# Shaping a Nanobody Loop for a Bacterial DNA-Binding Protein

The target is a bacterial single-stranded DNA-binding protein, which coats and protects exposed DNA strands. The binder is a nanobody of 118 residues, numbered sequentially along the chain.

Target sequence: MARTLNKVMLIGNVGRDPEIRYTPSGVPVASIRLATNEYSRDSEGQLQEYTEWHSIVAWRQLAEMAERLIQQGTKLYVEGRIRSRSYEDSSGTKRTSYEIIADSIIVLSGRKDATAPGEQASDSAEESTGGDVPF

Starting nanobody: QVQLVESGGGLVRPGGSLRLSCAASGSTFGIADMGWYRQAPGKQRELVARIYNGRGPKYADSVKGRFTISRDNAKNAVYLQMNSLKPEDTAVYYCNAGFWSFPFIDYWGQGTQVTVSS

Predicted complex (target, then binder):
């Protein structure tokens, strides 16, 4: 029996095109900014929207999938684990970031490759579970 | 830390060419990508060209076929050959070097002015 749990599950929209980089050994890593929204009513009954931004880190095949299939506006289901990290910014100041290391990403709608040559354009009904990427 | 020094900007007539250079110094081992961005007055900074470890370069659509990025890893330098220049290419051009570790950290040069006019 596990003594602890570190699990994050999100459904949201991508705020900008993913950024991809490669380690010196050629391992791909992608950065995805994902927005989730909450709604509540204030004391006057007015609907208020709160947006939380999440930093998603995708490695290897998930990073390659993100580059091919994810763009600004894409809707995703993401599950993974949260990790805090200390780093030094470009000015030398120590900072802390909170990142979600993706274990699985499912594209729900707004796929980047919907009109790619050599493929029939289709809606995003096709689903990859468990983080598998077509090809 | 990394320092980036750009050179090669200037004034050129439409249809002309310029070659931008950027040299990186300091702790350069972690650099994954290098590239060029530009910012015209009143506009947001935009990607022009970027060259990646293990992949071919990426270009903005507006410069594809006219600009060529290259990298000399031995000199820690990146170059932008700009051909068939147009007035809309007028901007301050910035060198950028990106580290692969999270969060992605970028270093920027001071910028070099490119002006395309008759």
């Amino acid at each position: 029996m596990a003594r602890t749990l570190n699990k994050v599950m999100l459904i949201g929209n991508v705020g900008r095109d993913p950024e991809i980089r490669y380690t010196p050994s050629g391992v791909p890593v992608a950065s995805i900014r994902l927005a989730t929204n909450e709604y509540s009513r204030d004391s006057e009954g007015q609907l208020q929207e709160y947006t939380e931004w999440h930093s998603i880190v995708a490695w290897r095949q998930l990073a390659e999938m993100a580059e091919r299939l994810i763009q600004q506006g894409t809707k995703l289901y993401v599950e993974g684990r949260i990790r805090s990290r200390s780093y030094e910014d470009s000015s030398g100041t120590k900072r802390t970031s909170y990142e979600i290391i993706a274990d699985s990403i499912i594209v729900l709608s707004g796929r980047k490759d919907a009109t790619a040559p050599g493929e029939q354009a289709s809606d995003s009904a096709e689903e990859s579970t468990g983080g598998d990427v077509p090809f | 830390q990394v320092q980036l020094v750009e050179s090669g900007g200037g004034l050129v007539r439409p249809g002309g060419s310029l070659r931008l250079s950027c040299a990186a110094s300091g702790s350069t081992f972690g650099i994954a990508d290098m590239g060029w961005y530009r910012q015209a007055p009143g506009k947001q900074r935009e990607l022009v060209a970027r060259i990646y470890n293990g992949r071919g370069p990426k270009y903005a659509d507006s410069v594809k076929g006219r600009f060529t990025i290259s990298r000399d890893n031995a000199k820690n330098a990146v170059y932008l050959q700009m051909n068939s220049l147009k007035p809309e290419d007028t901007a301050v051009y910035y060198c950028n070097a990106g580290f692969w570790s999270f969060p992605f950290i970028d270093y920027w040069g001071q910028g070099t002015q490119v002006t395309v006019s008759s």

The nanobody meets a surface built mostly of target strands. Its third binding loop (CDR3) does much of the work: Trp100 packs on the target's Tyr22, Thr23 and Pro24, Phe102 and Phe104 cover a patch around the target's Val29 and Ser31, and Pro103 and Ile105 rest on the target's Tyr87. Asp106 pairs with the target's Arg21. From the second loop (CDR2), Arg55 reaches the target's Tyr22 and Glu67.

Everything here, structures and effects on binding alike, is what a structure prediction model expects, not a measurement, and real binding may differ. Each step changes the parent sequence, meaning the best design so far, and a swap is kept only if predicted binding improves.

## Step 1: p.Lys58Arg

Lys58 lies at the end of CDR2 and has no steady contact with the target. The swap keeps its positive charge but changes the shape of the group that carries it.

Predicted binding is unchanged, so the parent sequence stays. Arg58 finds no steady target contact either. Phe102 gains a contact with the target's Ser55, but a like-for-like charge away from the interface probably has little to alter.

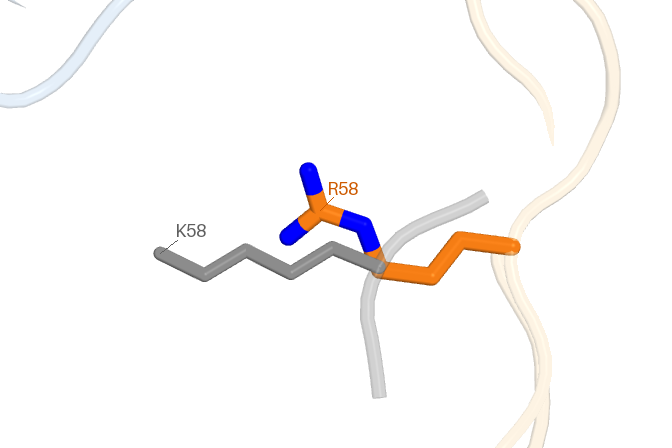
Close-up of p.Lys58Arg, with the old side chain in gray and the new one in orange; no target residue, which would be blue, is close enough to be drawn. In every panel, a dashed line is a polar contact in that particular model; the description keeps to bonds found in a majority of the models.

## Step 2: p.Ala32Ser and p.Gly54Asn

Ala32, in CDR1, only grazes the target's Arg21 and Tyr22. Gly54, in CDR2, has no steady contact. Both swaps introduce small polar side chains.

The pair is predicted to bind better and becomes the parent sequence. Ser32 now packs on the target's Arg21 and hydrogen-bonds to the backbone of Tyr22, while Asn54 packs on Tyr22. Small polar groups probably suit this mixed surface, though the two swaps' shares cannot be separated.

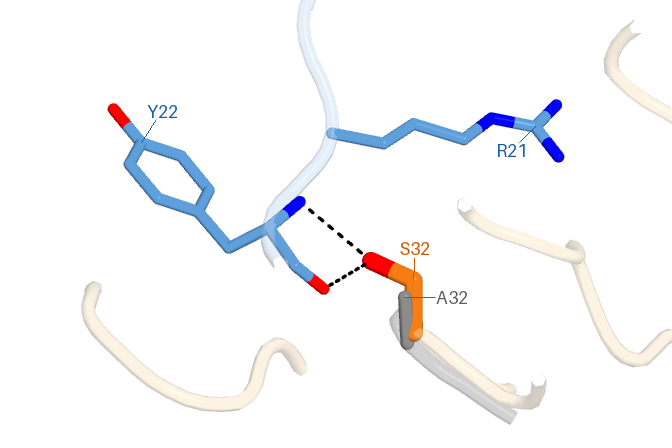
Close-up of p.Ala32Ser, with the target's Arg21 and Tyr22.

## Step 3: p.Pro103Phe and p.Asp106His

Both residues sit in CDR3. Pro103 packs on the target's Tyr87, and Asp106 forms a salt bridge with the target's Arg21. The swaps put a large aromatic ring at 103 and remove the acid at 106.

Predicted binding is greatly reduced, and the parent sequence stays. The model cannot place the new side chains reliably, so their contacts cannot be read. Losing the negative charge opposite Arg21 may contribute, but the added bulk at 103 could matter as much.

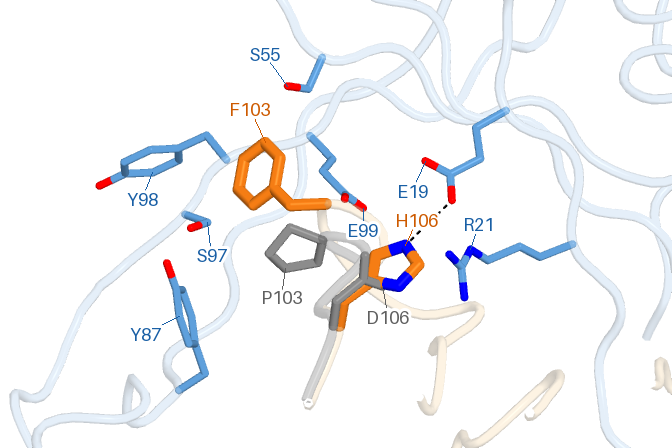
Close-up of p.Pro103Phe and p.Asp106His, with target residues including Arg21, Tyr87 and Glu99.

## Step 4: p.Arg55Leu and p.Pro103Gly

Arg55 packs on and hydrogen-bonds to the target's Tyr22, and forms a salt bridge with the target's Glu67. Pro103 again starts against Tyr87. One swap removes a charge, the other nearly a whole side chain.

The net effect on predicted binding is nil, and the parent sequence stays. Leu55 still packs on Tyr22 but has no partner in Glu67, and Gly103 makes only slight contact with the target's Arg85. The nanobody also shifts: Ser32 and Asn54 lose their contacts, while Asp33 gains a salt bridge with the target's Arg21 and Tyr37 a hydrogen bond to Glu19. These exchanges may offset one another.

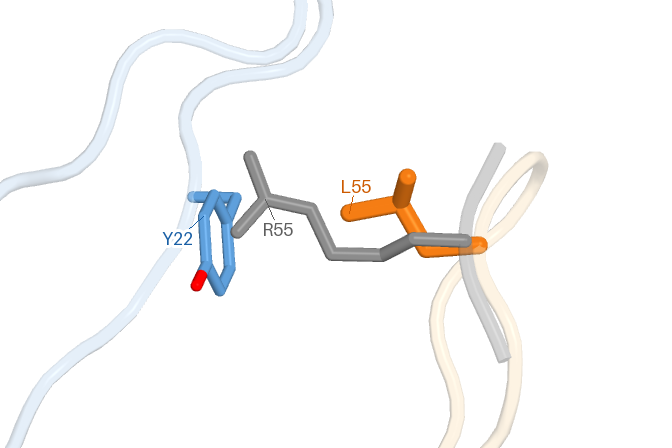
Close-up of p.Arg55Leu, with the old binder laid onto the new pose and the target's Tyr22 shown.

## Step 5: p.Ser32Ala and p.Asn53Ile

Ser32 packs on the target's Arg21 and hydrogen-bonds to the backbone of Tyr22. Asn53, in CDR2, lightly touches the target's Tyr22, Thr23 and Pro24. Both swaps trade polar side chains for nonpolar ones.

This pair is predicted to bind worse, so the parent sequence stays. Neither new side chain has a dependable position. Alanine cannot make serine's side-chain hydrogen bond, which may explain part of the loss, but isoleucine's share is unknown.

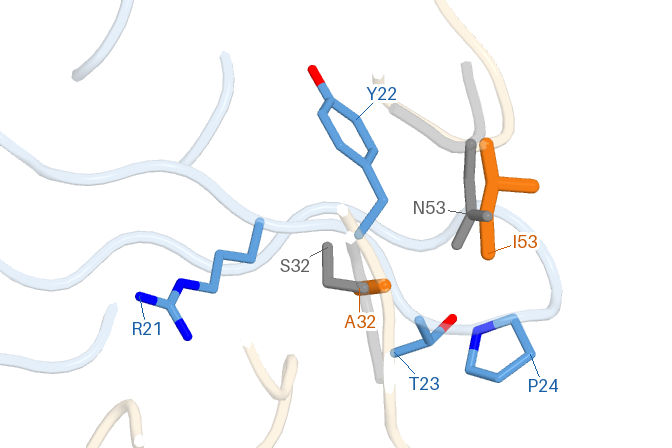
Close-up of p.Ser32Ala and p.Asn53Ile, with the target's Arg21, Tyr22, Thr23 and Pro24.

## Step 6: p.Asp106Trp

Asp106 returns alone. Its salt bridge with the target's Arg21 gives way to a large, uncharged aromatic side chain.

The swap is predicted to weaken binding severely, and the parent sequence stays. The model offers no trustworthy view of Trp106. A plausible reason is that tryptophan cannot balance arginine's positive charge and needs far more room.

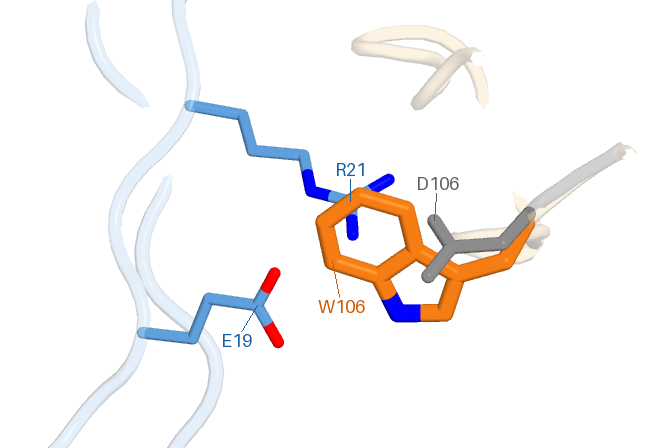
Close-up of p.Asp106Trp, laid onto the earlier design's pose, with the target's Glu19 and Arg21.

## Step 7: p.Phe104Tyr

Phe104, in CDR3, packs on the target's Glu19, Arg21, Val29 and Ser31. Tyrosine keeps the ring and adds a hydroxyl group.

Predicted binding falls sharply, leaving the parent sequence in place. The new ring has no reliable placement. Perhaps the full-sized ring leaves no comfortable room for an added polar group beside nonpolar Val29.

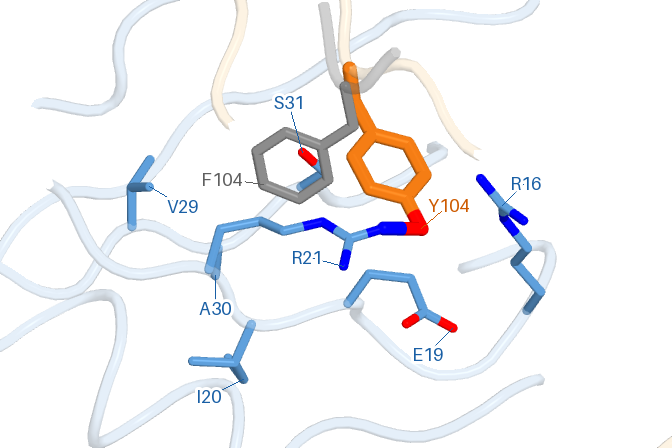
Close-up of p.Phe104Tyr, with target residues including Glu19, Arg21, Val29 and Ser31.

## Step 8: p.Pro103Asp

Here position 103 changes by itself. Proline's nonpolar contact with the target's Tyr87 is replaced by a short, negatively charged side chain.

The result is predicted to bind much worse, and the parent sequence stays. Asp103 cannot be placed with confidence. The likely difficulty is putting a charge where a nonpolar residue rested on an aromatic ring.

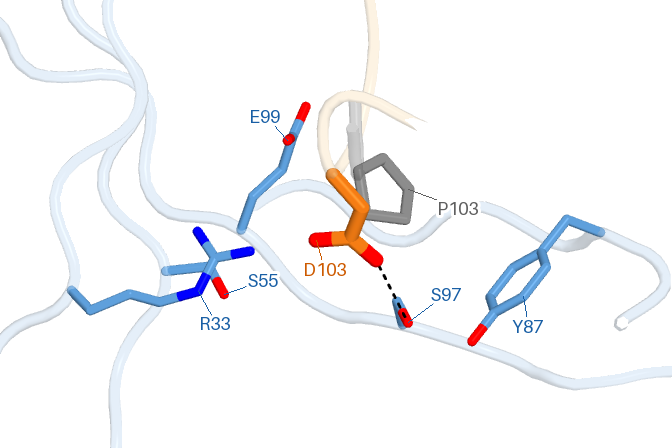
Close-up of p.Pro103Asp, with target residues including Ser55, Tyr87 and Glu99.

## Step 9: p.Phe104Met

Phe104 still packs on the target's Glu19, Arg21, Val29 and Ser31. Methionine is also nonpolar, but flexible rather than a flat ring.

Predicted binding is reduced, and the parent sequence stays. Met104 keeps contact with Arg21, Val29 and Ser31 but loses Glu19, and Ile105 loses the target's Ser90. A flexible chain probably fills the ring's place less well.

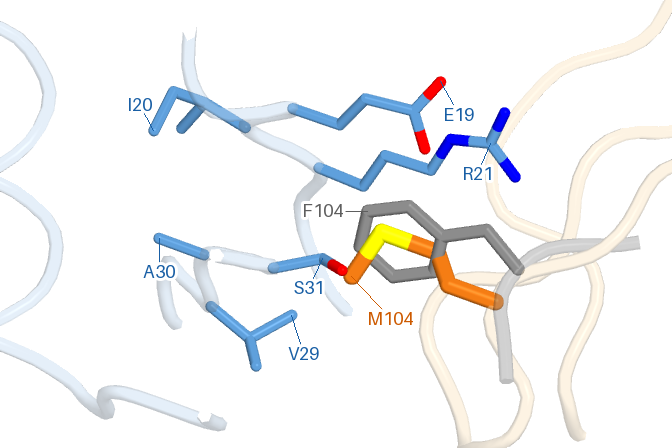
Close-up of p.Phe104Met, with target residues including Glu19, Arg21, Val29 and Ser31.

## Step 10: p.Phe104Thr

The same phenylalanine now gives way to threonine, which is much smaller and carries a hydroxyl group.

This swap is predicted to strengthen binding, and it joins the parent sequence. The nanobody shifts, and Thr104 packs on the target's Ser55 and Glu99 and hydrogen-bonds to Glu99. Asp33 gains a salt bridge with Arg21, although Ser32 loses its bond to the backbone of Tyr22. Being both compact and polar probably lets threonine use a site that suited neither tyrosine nor methionine.

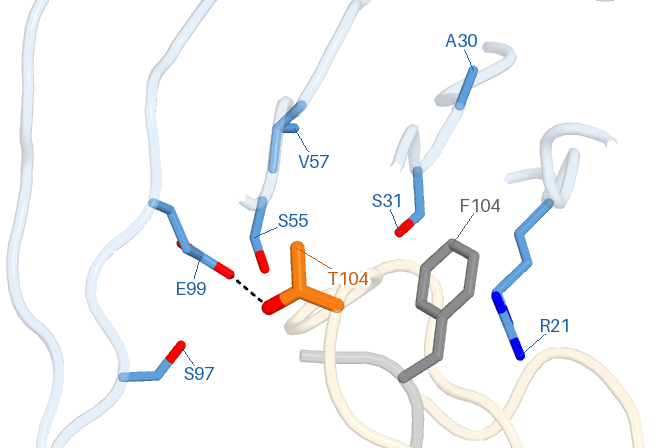
Close-up of p.Phe104Thr, with target residues including Arg21, Ser55 and Glu99.

## Step 11: p.Asp33Tyr

Asp33, in CDR1, now packs on the target's Arg21 and forms a salt bridge with it. Tyrosine is larger and uncharged.

Predicted binding drops heavily, so the parent sequence stays. Tyr33 still packs on Arg21 and hydrogen-bonds to it, and Arg50 gains a salt bridge with the target's Glu19. However, Tyr107 loses its packing on the target's Glu88. A neutral side chain probably cannot replace the acid's charge pairing with Arg21.

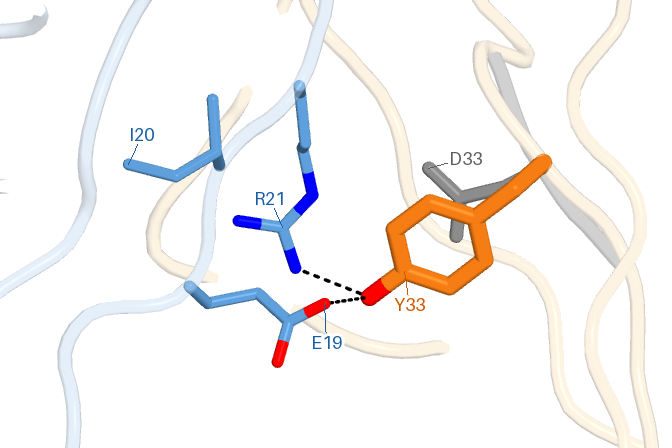
Close-up of p.Asp33Tyr, with the target's Glu19, Ile20 and Arg21.

## Step 12: p.Phe99Ile and p.Pro103Glu

Phe99 lightly touches the target's Arg21. Since the shift, Pro103 packs on the target's Val29 and Val57, and its backbone hydrogen-bonds to Arg21 and Ser31. The swaps remove a ring and add an acid.

The pair is predicted to bind far worse, and the parent sequence stays. Neither new residue settles into a dependable position. A charge facing two valines is a likely problem, though the change at 99 may also contribute.

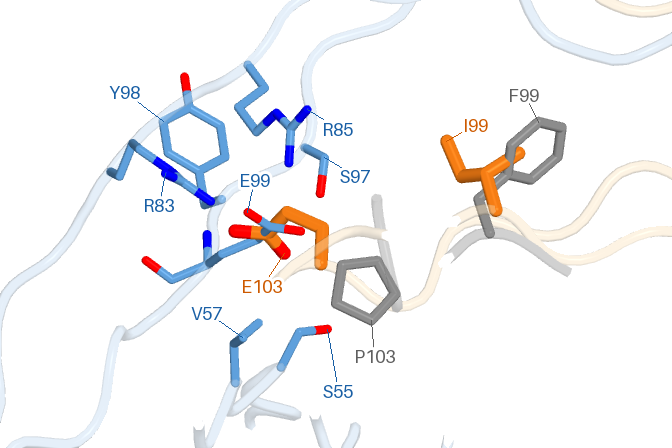
Close-up of p.Phe99Ile and p.Pro103Glu, laid onto the earlier design's pose, with target residues including Val57, Arg85 and Glu99.

## Step 13: p.Asp33Asn and p.Tyr52Trp

Asp33 holds its salt bridge with the target's Arg21, while Tyr52, in CDR2, has no steady contact. Asparagine is close to aspartate in size but neutral; tryptophan enlarges the ring at 52.

Binding is predicted to weaken, and the parent sequence stays. Asn33 only brushes Ile20 and Arg21. Trp52 packs on the target's Ile20 and Tyr22 and hydrogen-bonds to the backbone of Ile20, yet this does not rescue the pair. The lost charge at 33 may be part of the cause.

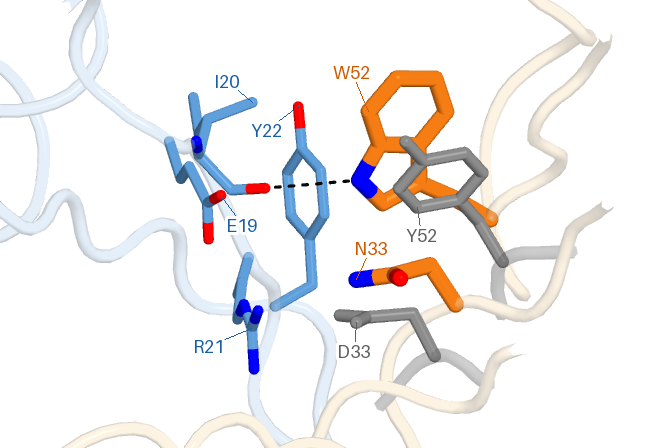
Close-up of p.Asp33Asn and p.Tyr52Trp, with the target's Glu19, Ile20, Arg21 and Tyr22.

## Step 14: p.Ser101Glu

Ser101, in CDR3, meets the target through its backbone, which hydrogen-bonds to Arg85. The swap adds a longer, negatively charged side chain.

Predicted binding is improved, and Glu101 enters the parent sequence. The backbone bond to Arg85 remains. Elsewhere, Asn53 packs on the target's Tyr22 and hydrogen-bonds to its backbone, and Gln1 packs on Glu88, while Asp106 loses its salt bridge with Arg21. The new side chain makes no listed contact, so the contacts do not clearly explain the gain.

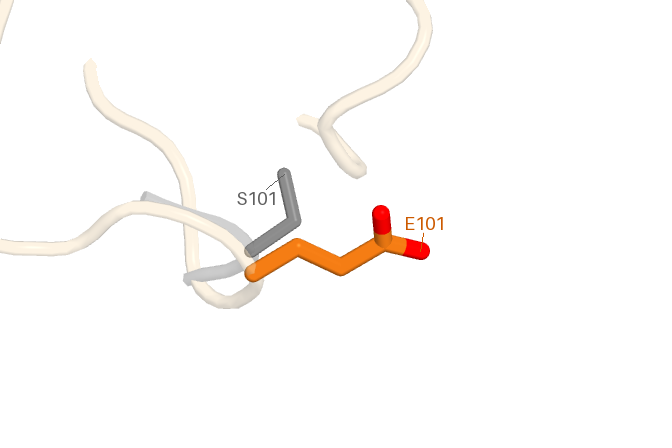
Close-up of p.Ser101Glu, with no target residue close enough to be drawn.

## Step 15: p.Tyr52Trp and p.Ile105Val

Tyr52 again starts without a steady contact, and Ile105 packs on the target's Tyr87. Valine is slightly shorter than isoleucine and equally nonpolar.

The double swap is predicted to bind worse, and the parent sequence stays. Val105 still packs on Tyr87, and Trp52 packs on Tyr22 and hydrogen-bonds to the backbone of Ile20. Asn53, however, loses its contacts with Tyr22 and Thr23. The larger ring may displace Asn53, but the pair does not isolate this effect.

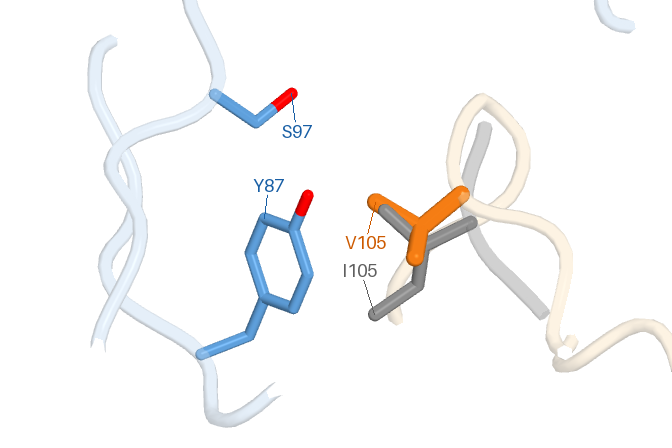
Close-up of p.Ile105Val, with the target's Tyr87 and Ser97.

## Step 16: p.Phe102Tyr

Phe102, in CDR3, packs on the target's Arg85, Tyr87, Ser97 and Glu99. Tyrosine adds one hydroxyl group to the ring.

Predicted binding is greatly reduced, and the parent sequence stays. Tyr102 keeps only Arg85, and Glu101 loses its backbone bond to that residue. Asp106 regains its salt bridge with Arg21, without making up the difference. The extra polar group probably disturbs a site that suits a plain ring.

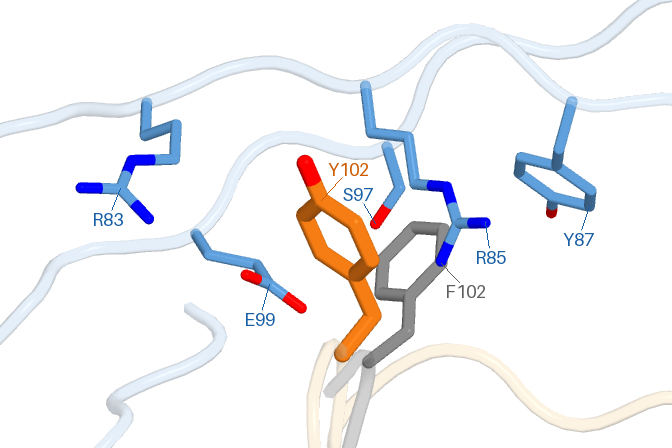
Close-up of p.Phe102Tyr, with target residues including Arg85, Tyr87, Ser97 and Glu99.

## Step 17: p.Asn96Met

Asn96, at the start of CDR3, has no steady target contact. Methionine is longer and nonpolar.

The swap is predicted to weaken binding, so the parent sequence stays. Met96 just reaches the target's Arg21. Arg50 gains a salt bridge with Glu19 and Asp106 one with Arg21, but Asn53 loses its packing on Tyr22 and Thr23. A nonpolar chain probably gains little beside a charged arginine.

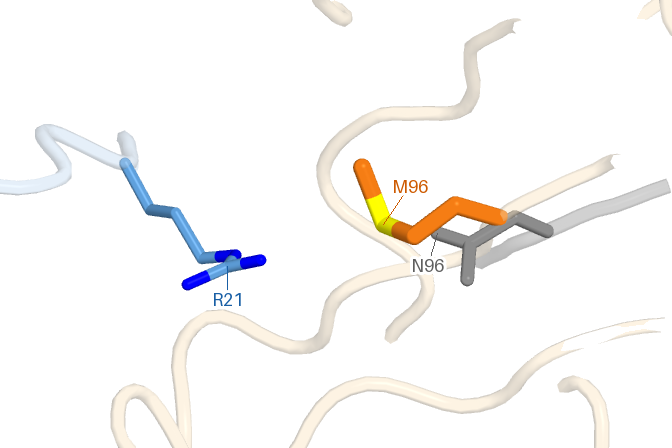
Close-up of p.Asn96Met, with the target's Arg21.

## Step 18: p.Gly98Glu

Gly98, in CDR3, lightly touches the target's Arg21. Glutamate brings a long, charged side chain to a position that had none.

Binding is predicted to be far weaker, and the parent sequence stays. The model gives no firm position for Glu98. Although its charge is opposite to Arg21's, the added size may not fit.

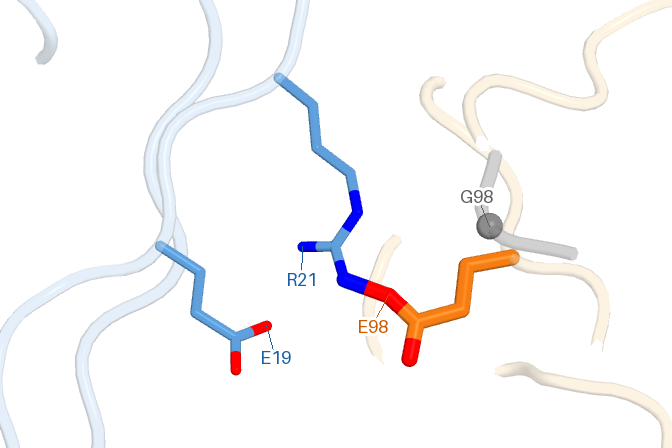
Close-up of p.Gly98Glu, with the target's Glu19 and Arg21.

## The best design and what this target wants

The best design carries p.Ala32Ser, p.Gly54Asn, p.Ser101Glu and p.Phe104Thr. It is predicted to bind far better than the starting nanobody, with moderate confidence in the modelled interface.

Final nanobody: QVQLVESGGGLVRPGGSLRLSCAASGSTFGISDMGWYRQAPGKQRELVARIYNNRGPKYADSVKGRFTISRDNAKNAVYLQMNSLKPEDTAVYYCNAGFWEFPTIDYWGQGTQVTVSS

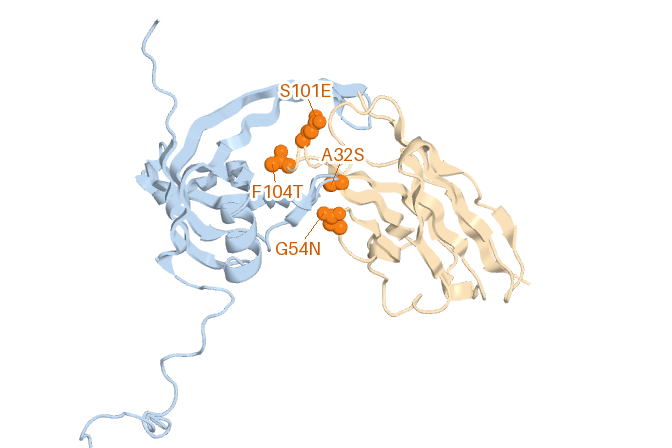
The whole final complex, with the target in pale blue, the binder in pale orange and the changed side chains as orange spheres.

The predictions favor a CDR3 with a different side chain for each site. Position 102 wants a plain aromatic ring: phenylalanine spans the target's Arg85, Tyr87, Ser97 and Glu99, and tyrosine is much worse. Position 104 favors small, polar threonine, which bonds to the target's Glu99, over phenylalanine, methionine or tyrosine. At 103, proline is the safe choice. Aspartate alone is very poor there, and glutamate fares badly in a pair; glycine is tolerated alongside p.Arg55Leu.

Near the target's Arg21, the predictions favor acids at 33 and 106. Losing either acid accompanies weaker predicted binding in every case, though some of those swaps came in pairs. The salt bridge from Asp106 is not the whole story, since it disappears in the best design. Glycine at 98 and asparagine at 96 are also best left alone.

Around the target's Tyr22, small polar residues at 32, 53 and 54 look suitable, but the evidence comes only from paired swaps. Arg55 adds contacts with Tyr22 and Glu67, yet leucine is tolerated in its pair. Tryptophan at 52 gains contacts but appears only in weaker pairs, so it is a doubtful choice. Glutamate at 101 is favored for reasons the contacts leave open, and 58 accepts either lysine or arginine.

The broader lesson is to match size and polarity at each site, and not to judge a swap by its new contacts alone.